# Tuning a minibinder against a family 5 glycosyl hydrolase

The target was a glycosyl hydrolase of family 5 from unclassified Alphaproteobacteria.

Target sequence, possibly a single domain of the protein: MVTNGVTLQGLDKQTARVFIIDAAIGQSIEFGNLKIIVRHCEKAPLADRQESMAFLTITEEKSKGSPENLFAGWMFASSPALSALDHPIYDVWVKECKTIKSP

Starting minibinder sequence: SREEQEIIDELLEAARAERGPARVVRSWQTELGLVILIEVADGRRFEANVGTFLLLRNVAERLIRSGDRELVELGRAGLRQIRRSARALFRQ

Predicted starting complex, target first:
Amino acid sequence: MVTNGVTLQGLDKQTARVFIIDAAIGQSIEFGNLKIIVRHCEKAPLADRQESMAFLTITEEKSKGSPENLFAGWMFASSPALSALDHPIYDVWVKECKTIKSP
Amino acid sequence: SREEQEIIDELLEAARAERGPARVVRSWQTELGLVILIEVADGRRFEANVGTFLLLRNVAERLIRSGDRELVELGRAGLRQIRRSARALFRQ
Repeated sequence: MVTNGVTLQGLDKQTARVFIIDAAIGQSIEFGNLKIIVRHCEKAPLADRQESMAFLTITEEKSKGSPENLFAGWMFASSPALSALDHPIYDVWVKECKTIKSP
Repeated sequence: SREEQEIIDELLEAARAERGPARVVRSWQTELGLVILIEVADGRRFEANVGTFLLLRNVAERLIRSGDRELVELGRAGLRQIRRSARALFRQ
């Protein structure tokens, strides 16, 4: 089931603070100096569970030079083996694909 | 299943490319699907979640079959990610 929203979880490794980030698909999300866009999100059965999987892009904004692409790919909520964000300060992963209500 | 065997064969191919002779020594079902343990020539062992790779492949192929340019792009990226992630698993 394709969804129109997503919940991400961010971690600031310096402070050990966890952040819950809710957004619409296609929305530009700012987390620290990272810009995150979730381009697709869907739920599908995996064994005996519902899995959430999302395609997202993550870039790092820098005060000098071009933004740096850190990740462009699929993440699974329950499988970090396919997650590849490797950043010294921040971690980001998909918590859940969800349907959000439009006003 | 046949689809699972195709993923297992791809993982073995990746293991052999990175580490030489390799074989599956254990498998078990988890709530996330089939997991296999691959042993390489030097005795090192690597876990791989076949179910997760298969789910990504199935989603990617469905998106490619849709014919929608944006969705096809995401599906093709998924197939490339499977190949890269399989190789990276055995480089650790």

All structures and binding outcomes described here were predicted by computer, and none was measured in an assay.

## 1. L55A

L55A left the binder's predicted stickiness toward the target about the same. In the starting design, which was the first baseline, this helix 2 leucine lay against the target's A44, L46, E51, M53 and F76. Alanine reached only F76. Losing so much contact at no clear cost suggested that the leucine contributed less than its many neighbours implied. The replacement was not kept.

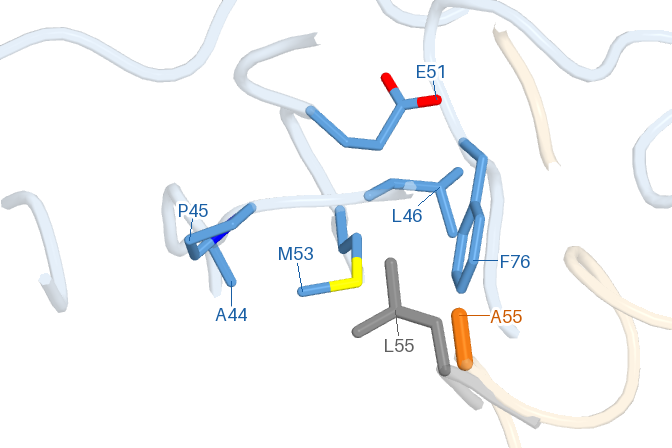
L55A beside target residues A44, L46, E51, M53 and F76, with the old side chain in gray, the new one in orange and the target's residues in blue. Each close-up shows one of several predicted models, with close polar atoms joined by dashes; the discussion ignores those that don't recur across predictions.

## 2. L63M

With L63M, the modelled association with the target seemed to hold, and the baseline stayed as it was. Leucine at this helix 2 position rested on the target's W74. Methionine kept that contact and also reached the target's H40, while the binder's V59 lost touch with W74. One flexible, greasy side chain apparently served about as well as another.

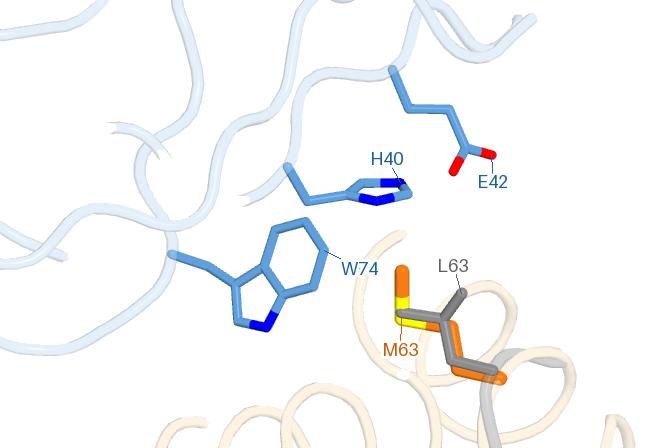
L63M with the target's H40, E42 and W74.

## 3. L55K

The computed outcome of L55K was a complex of roughly unchanged stability. Lysine gave up most of the leucine's packing but still touched the target's F76, and it formed a salt bridge with E51 and a hydrogen bond to S78. Nearby, the binder's T52 traded the target's F76 for S79, and the binder's E31 stopped packing against the target's R49. The polar bonds may have offset these losses, but the baseline kept its leucine.

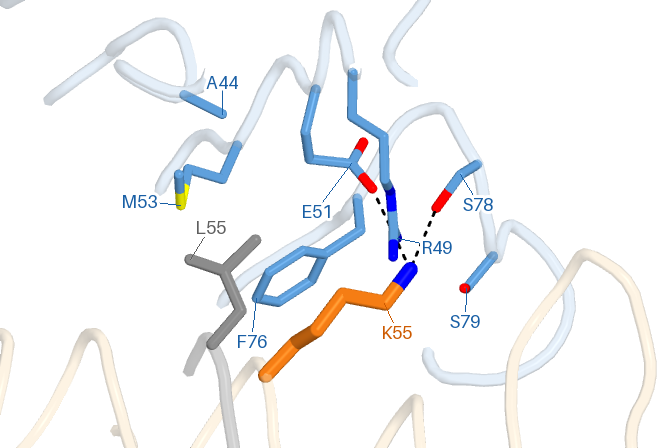
L55K among target residues including E51, M53, F76 and S78.

## 4. V59K

Once the binder acquired V59K, the complex was predicted to be less stable. This helix 2 valine sat against the target's E42, M53 and W74. Lysine still met M53 and W74 and made a salt bridge with E42, yet the binder's E31, T52 and L55 lost packing against the target's R49, F76 and E51, respectively. A long, charged chain probably fitted this partly hydrophobic spot poorly, even with an opposite charge at hand. Valine stayed.

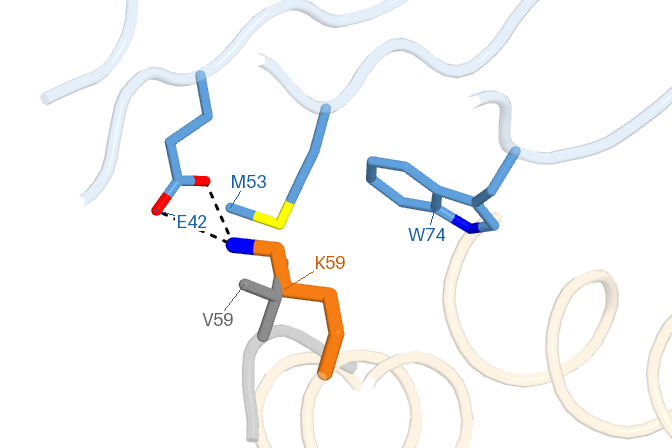
V59K with the target's E42, M53 and W74.

## 5. A77S

Introduced into helix 3 of the binder, A77S gave a predicted affinity that was essentially conserved. Alanine and serine both leaned on the target's F55, although the binder's L55 lost its contact with the target's F76. Serine is only a little larger than alanine, and its hydroxyl gained no bond to the target, which may be why so little changed. The baseline stood.

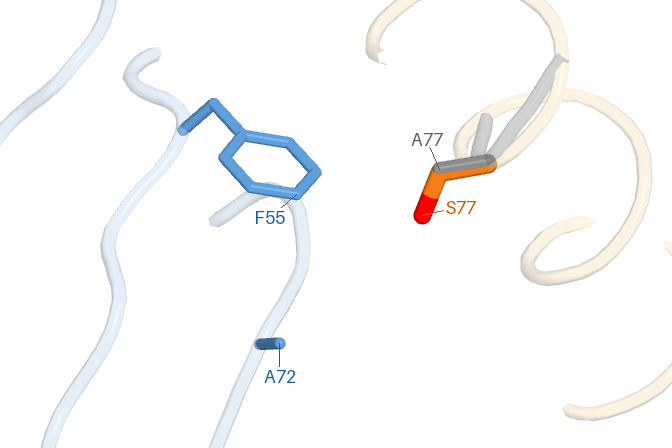
A77S next to the target's F55 and A72.

## 6. L55I

Carrying L55I, the design was expected to bind more weakly than the baseline, and it was set aside. Isoleucine retained the target's L46, M53 and F76 but missed A44 and E51, and the binder's E31 no longer packed against the target's R49. Lost contacts alone did not explain the result, since alanine and lysine had shed more at this position without penalty. Shape was a likelier cause: isoleucine branches right beside the backbone and may have sat awkwardly at this point in the helix.

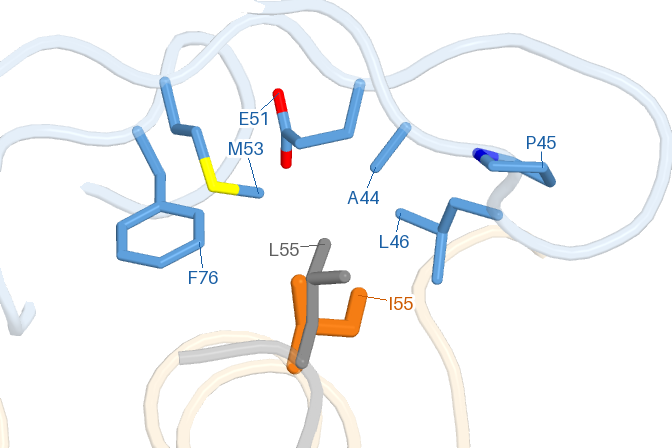
L55I with target residues A44, L46, E51, M53 and F76.

## 7. E31F, L74D and S85L

Together, E31F, L74D and S85L rendered the binder far less sticky toward the target in the prediction, and none was kept. In a binder loop, F31 still touched the target's R49 but could not replace the glutamate's salt bridge. On helix 3, L74 had packed against the target's R39, H40 and F55. Aspartate kept F55 and a backbone hydrogen bond to the target's W74, lost H40, and paired with R39 in place of the binder's E73.

Further along that helix, L85 gained packing against the target's L82, and the binder's Q81 bonded to the target's S83. Meanwhile, the binder's F53 and L55 came away from the target's L82 and F76. Putting a charge against an aromatic ring was plausibly costly, but no replacement could be singled out.

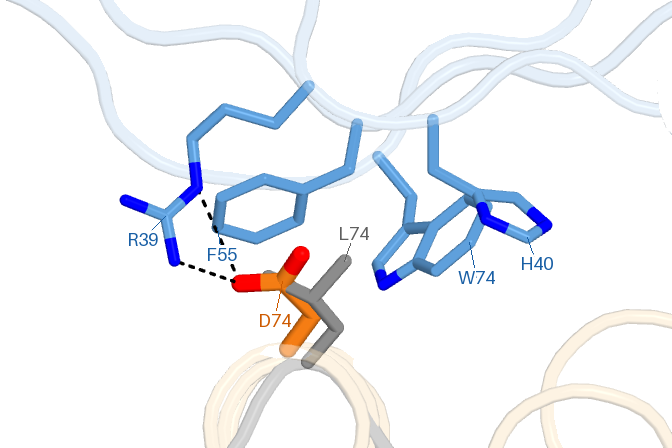
L74D with the target's R39, H40, F55 and W74.

## 8. F53Y, V59A and L63Y

With F53Y, V59A and L63Y, all on helix 2, the computed association seemed to deteriorate. Y53 met the target's L82, as phenylalanine had. Y63 stayed on the target's W74 and added hydrogen bonds to H40 and E42. A59, however, reached only the target's M53, giving up E42 and W74. The new bonds may not have repaid the lost valine packing, though the effects could not be separated. The baseline was retained.

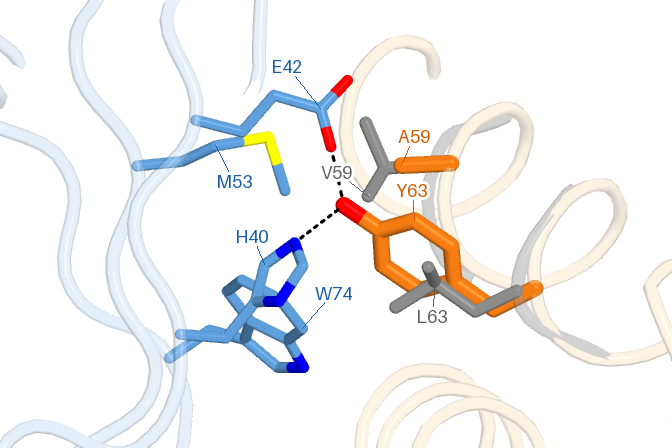
L63Y and V59A beside the target's H40, E42, M53 and W74.

## 9. G51L, R62N and G78V

The predicted outcome of G51L, R62N and G78V was a greatly destabilized complex, and the variant was dropped. It could not be placed reliably on the target, so only the old contacts offered clues. R62, on helix 2, had formed a salt bridge with the target's E42, which a neutral asparagine cannot do. G51 on helix 2 and G78 on helix 3 had just grazed the target's L46 and W74, respectively, and perhaps had no room for side chains.

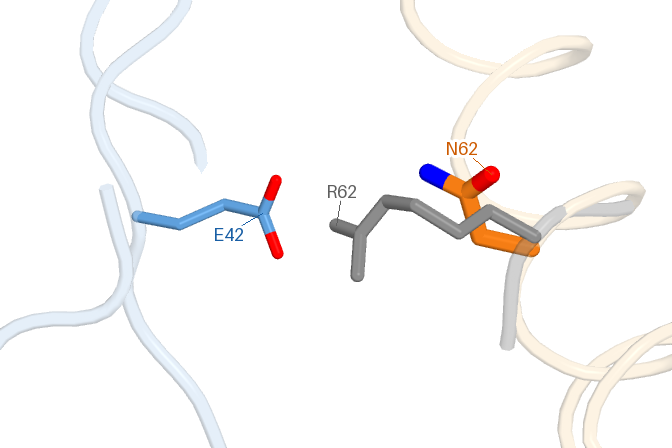
R62N near the target's E42, with the variant laid onto the earlier design's pose.

## 10. T52Y

When the binder acquired T52Y, the modelled complex became more stable. Threonine at this helix 2 position had touched the target's F76 and L82. Tyrosine kept both and extended to L46, E51, S78 and S79. Its broad ring probably covered a mixed hydrophobic and polar surface that threonine was too small to span.

The gain came even though the binder's E31 lost its packing and salt bridge with the target's R49, and the binder's L32 left the target's S78. This variant became the baseline.

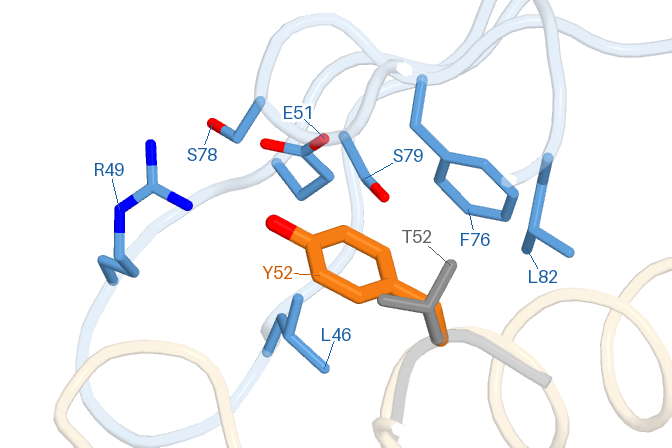
T52Y among target residues L46, E51, F76, S78, S79 and L82.

## 11. Y52H, L63I and Q81Y

Introduced together, Y52H, L63I and Q81Y gave a severely compromised predicted affinity, with no dependable bound arrangement to inspect. Histidine put a smaller, more polar ring where tyrosine had spread across the target from L46 to L82. The binder's L63 and Q81 had both rested on the target's W74, and Q81, on helix 3, had also hydrogen bonded to its backbone. Disturbing either patch could have mattered, and all three replacements were discarded.

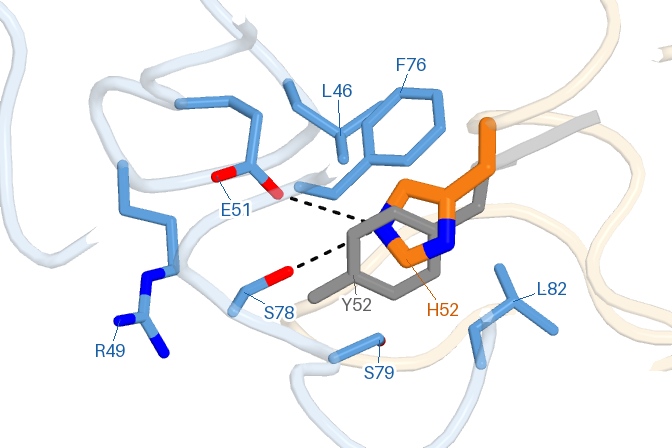
Y52H with target residues L46, E51, F76, S78, S79 and L82.

## 12. E31P, L32Y and N49K

Carrying E31P, L32Y and N49K, the design was predicted to be a stronger binder than the baseline. In the binder's loop, L32 had been touching the target's R49, and the larger tyrosine added L46 and S78. On strand 3, N49 had lacked a consistent partner, whereas the longer lysine made a hydrogen bond to the target's S79. The binder's Y52 also gained a hydrogen bond to the target's S78.

Position 31 only brushed the target before and after. With its salt bridge already gone, the glutamate may have been expendable, and proline may have stiffened the loop. The credit belonged to the set, and all three joined T52Y in the new baseline.

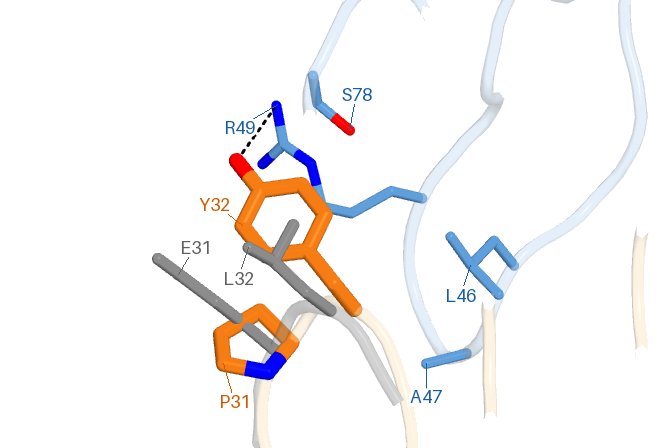
L32Y and E31P beside the target's L46, A47, R49 and S78.

## 13. S85T

S85T made the modelled binder neither noticeably more nor less sticky toward the target. Serine and threonine both skimmed the target's L82 from helix 3, so the extra methyl group seemed to have little to do. The binder's L56 and V59 picked up contacts with the target's M53 and W74, respectively, without evident benefit. The baseline kept serine.

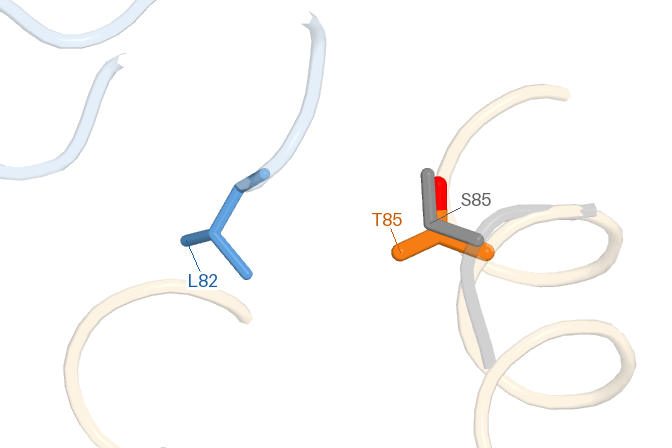
S85T near the target's L82.

## 14. L55A, L56I and L63F

With L55A, L56I and L63F on helix 2, the predicted association seemed to weaken, so the baseline stood. A55 again touched only the target's F76. Both I56 and F63 kept the target's W74, with the former adding F76 and the latter H40. Elsewhere, the binder's V59 swapped the target's E42 for W74, and the binder's E70 gained a salt bridge with the target's R39.

The binder's L74, however, lost both the target's H40 and its backbone hydrogen bond to W74. Since L55A alone had been tolerated in the starting design, the other replacements or the combination may have unsettled the fit around that tryptophan.

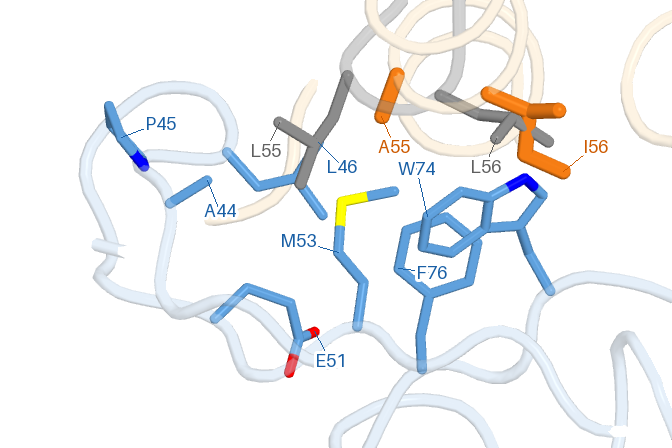
L55A and L56I with target residues including L46, E51, M53, W74 and F76.

## 15. L55P, V59E and E73L

The computed outcome of L55P, V59E and E73L was a sharply destabilized complex with no trustworthy binding geometry. Each replacement had a plausible cost. Proline at 55 could have distorted helix 2 where leucine had met the target's L46, E51, M53 and F76. Glutamate at 59 brought a negative charge to a site beside the target's acidic E42. Leucine at 73, on helix 3, could not maintain the salt bridge with the target's R39. None went forward.

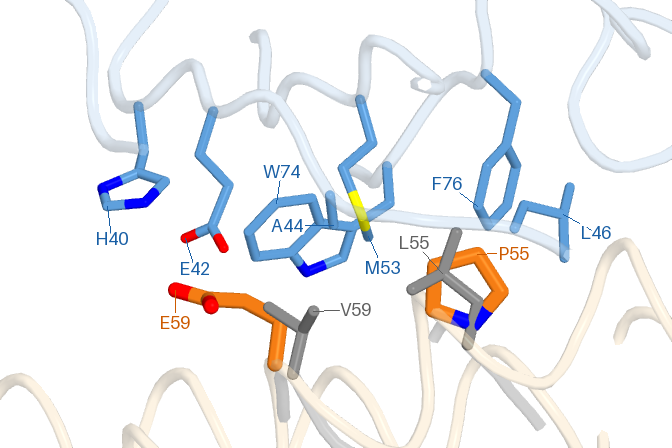
L55P and V59E near the target's E42, L46, M53, W74 and F76, with the variant laid onto the earlier design's pose.

## 16. L55F, V59A and E73N

After the binder acquired L55F, V59A and E73N, the complex was predicted to be far less stable, and the baseline remained. F55 kept the leucine's partners and added the target's A44, but the binder's Y32 lost the target's L46, perhaps through crowding. A59 held the target's M53 and let go of E42, while N73 lost the salt bridge with the target's R39.

A new salt bridge from the binder's E70 to R39 and a hydrogen bond from the binder's Y52 to the target's E51 did not compensate. The result fitted a preference for valine at 59, although it did not isolate that position.

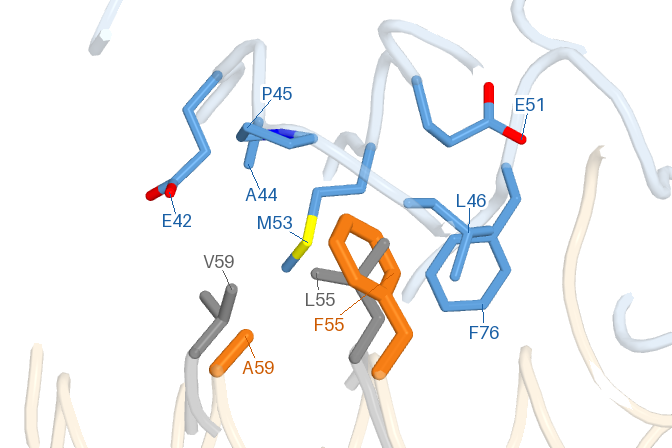
L55F and V59A among target residues E42, A44, L46, E51, M53 and F76.

## The final design

The best design was variant 12, which carried E31P, L32Y, N49K and T52Y. It was predicted to bind far better than the starting design, and its interface was modelled with confidence.

Final sequence: SREEQEIIDELLEAARAERGPARVVRSWQTPYGLVILIEVADGRRFEAKVGYFLLLRNVAERLIRSGDRELVELGRAGLRQIRRSARALFRQ

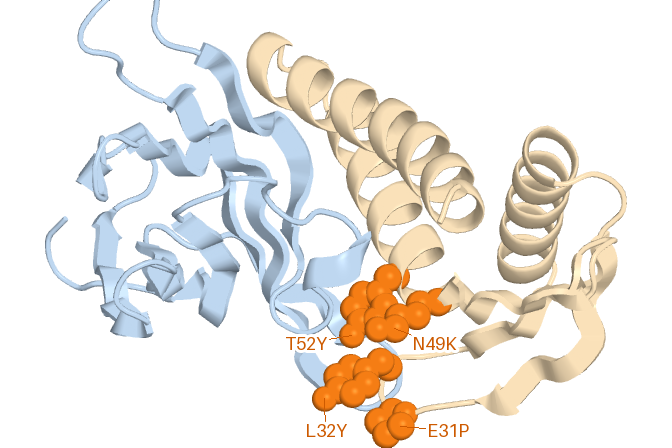
The whole final complex, with the target in pale blue, the binder in pale orange and the side chains that differ from the start as orange spheres.

## What this target wants from a binder

The predictions favored broad coverage of the target's L46, F76, S78, S79 and L82. Tyrosine at binder position 52 was the clearest lesson, offering a ring for packing and a hydroxyl for polar neighbours. The binder's Y32 and K49, introduced along with P31, extended that coverage.

Around the target's M53, F55 and W74, the favored design kept medium-sized hydrophobic side chains at binder positions 56, 59, 63 and 74, a small one at 77, and a glutamine at 81 that bonded to the target's backbone. Complementary charges completed the interface, with the binder's R62 and E73 pairing with the target's E42 and R39. Most of these positions were changed only in groups, so their individual importance remained uncertain.

The predictions argued against lysine at binder position 59, where every variant that gave up valine fared worse, and against isoleucine at 55, although alanine and lysine were tolerated there. More tentatively, they discouraged proline within helix 2, a charge at 74, added bulk at glycines 51 and 78, and removal of the charges at 62 and 73. An extra salt bridge or hydrogen bond was often not enough to improve predicted binding when nearby packing was lost.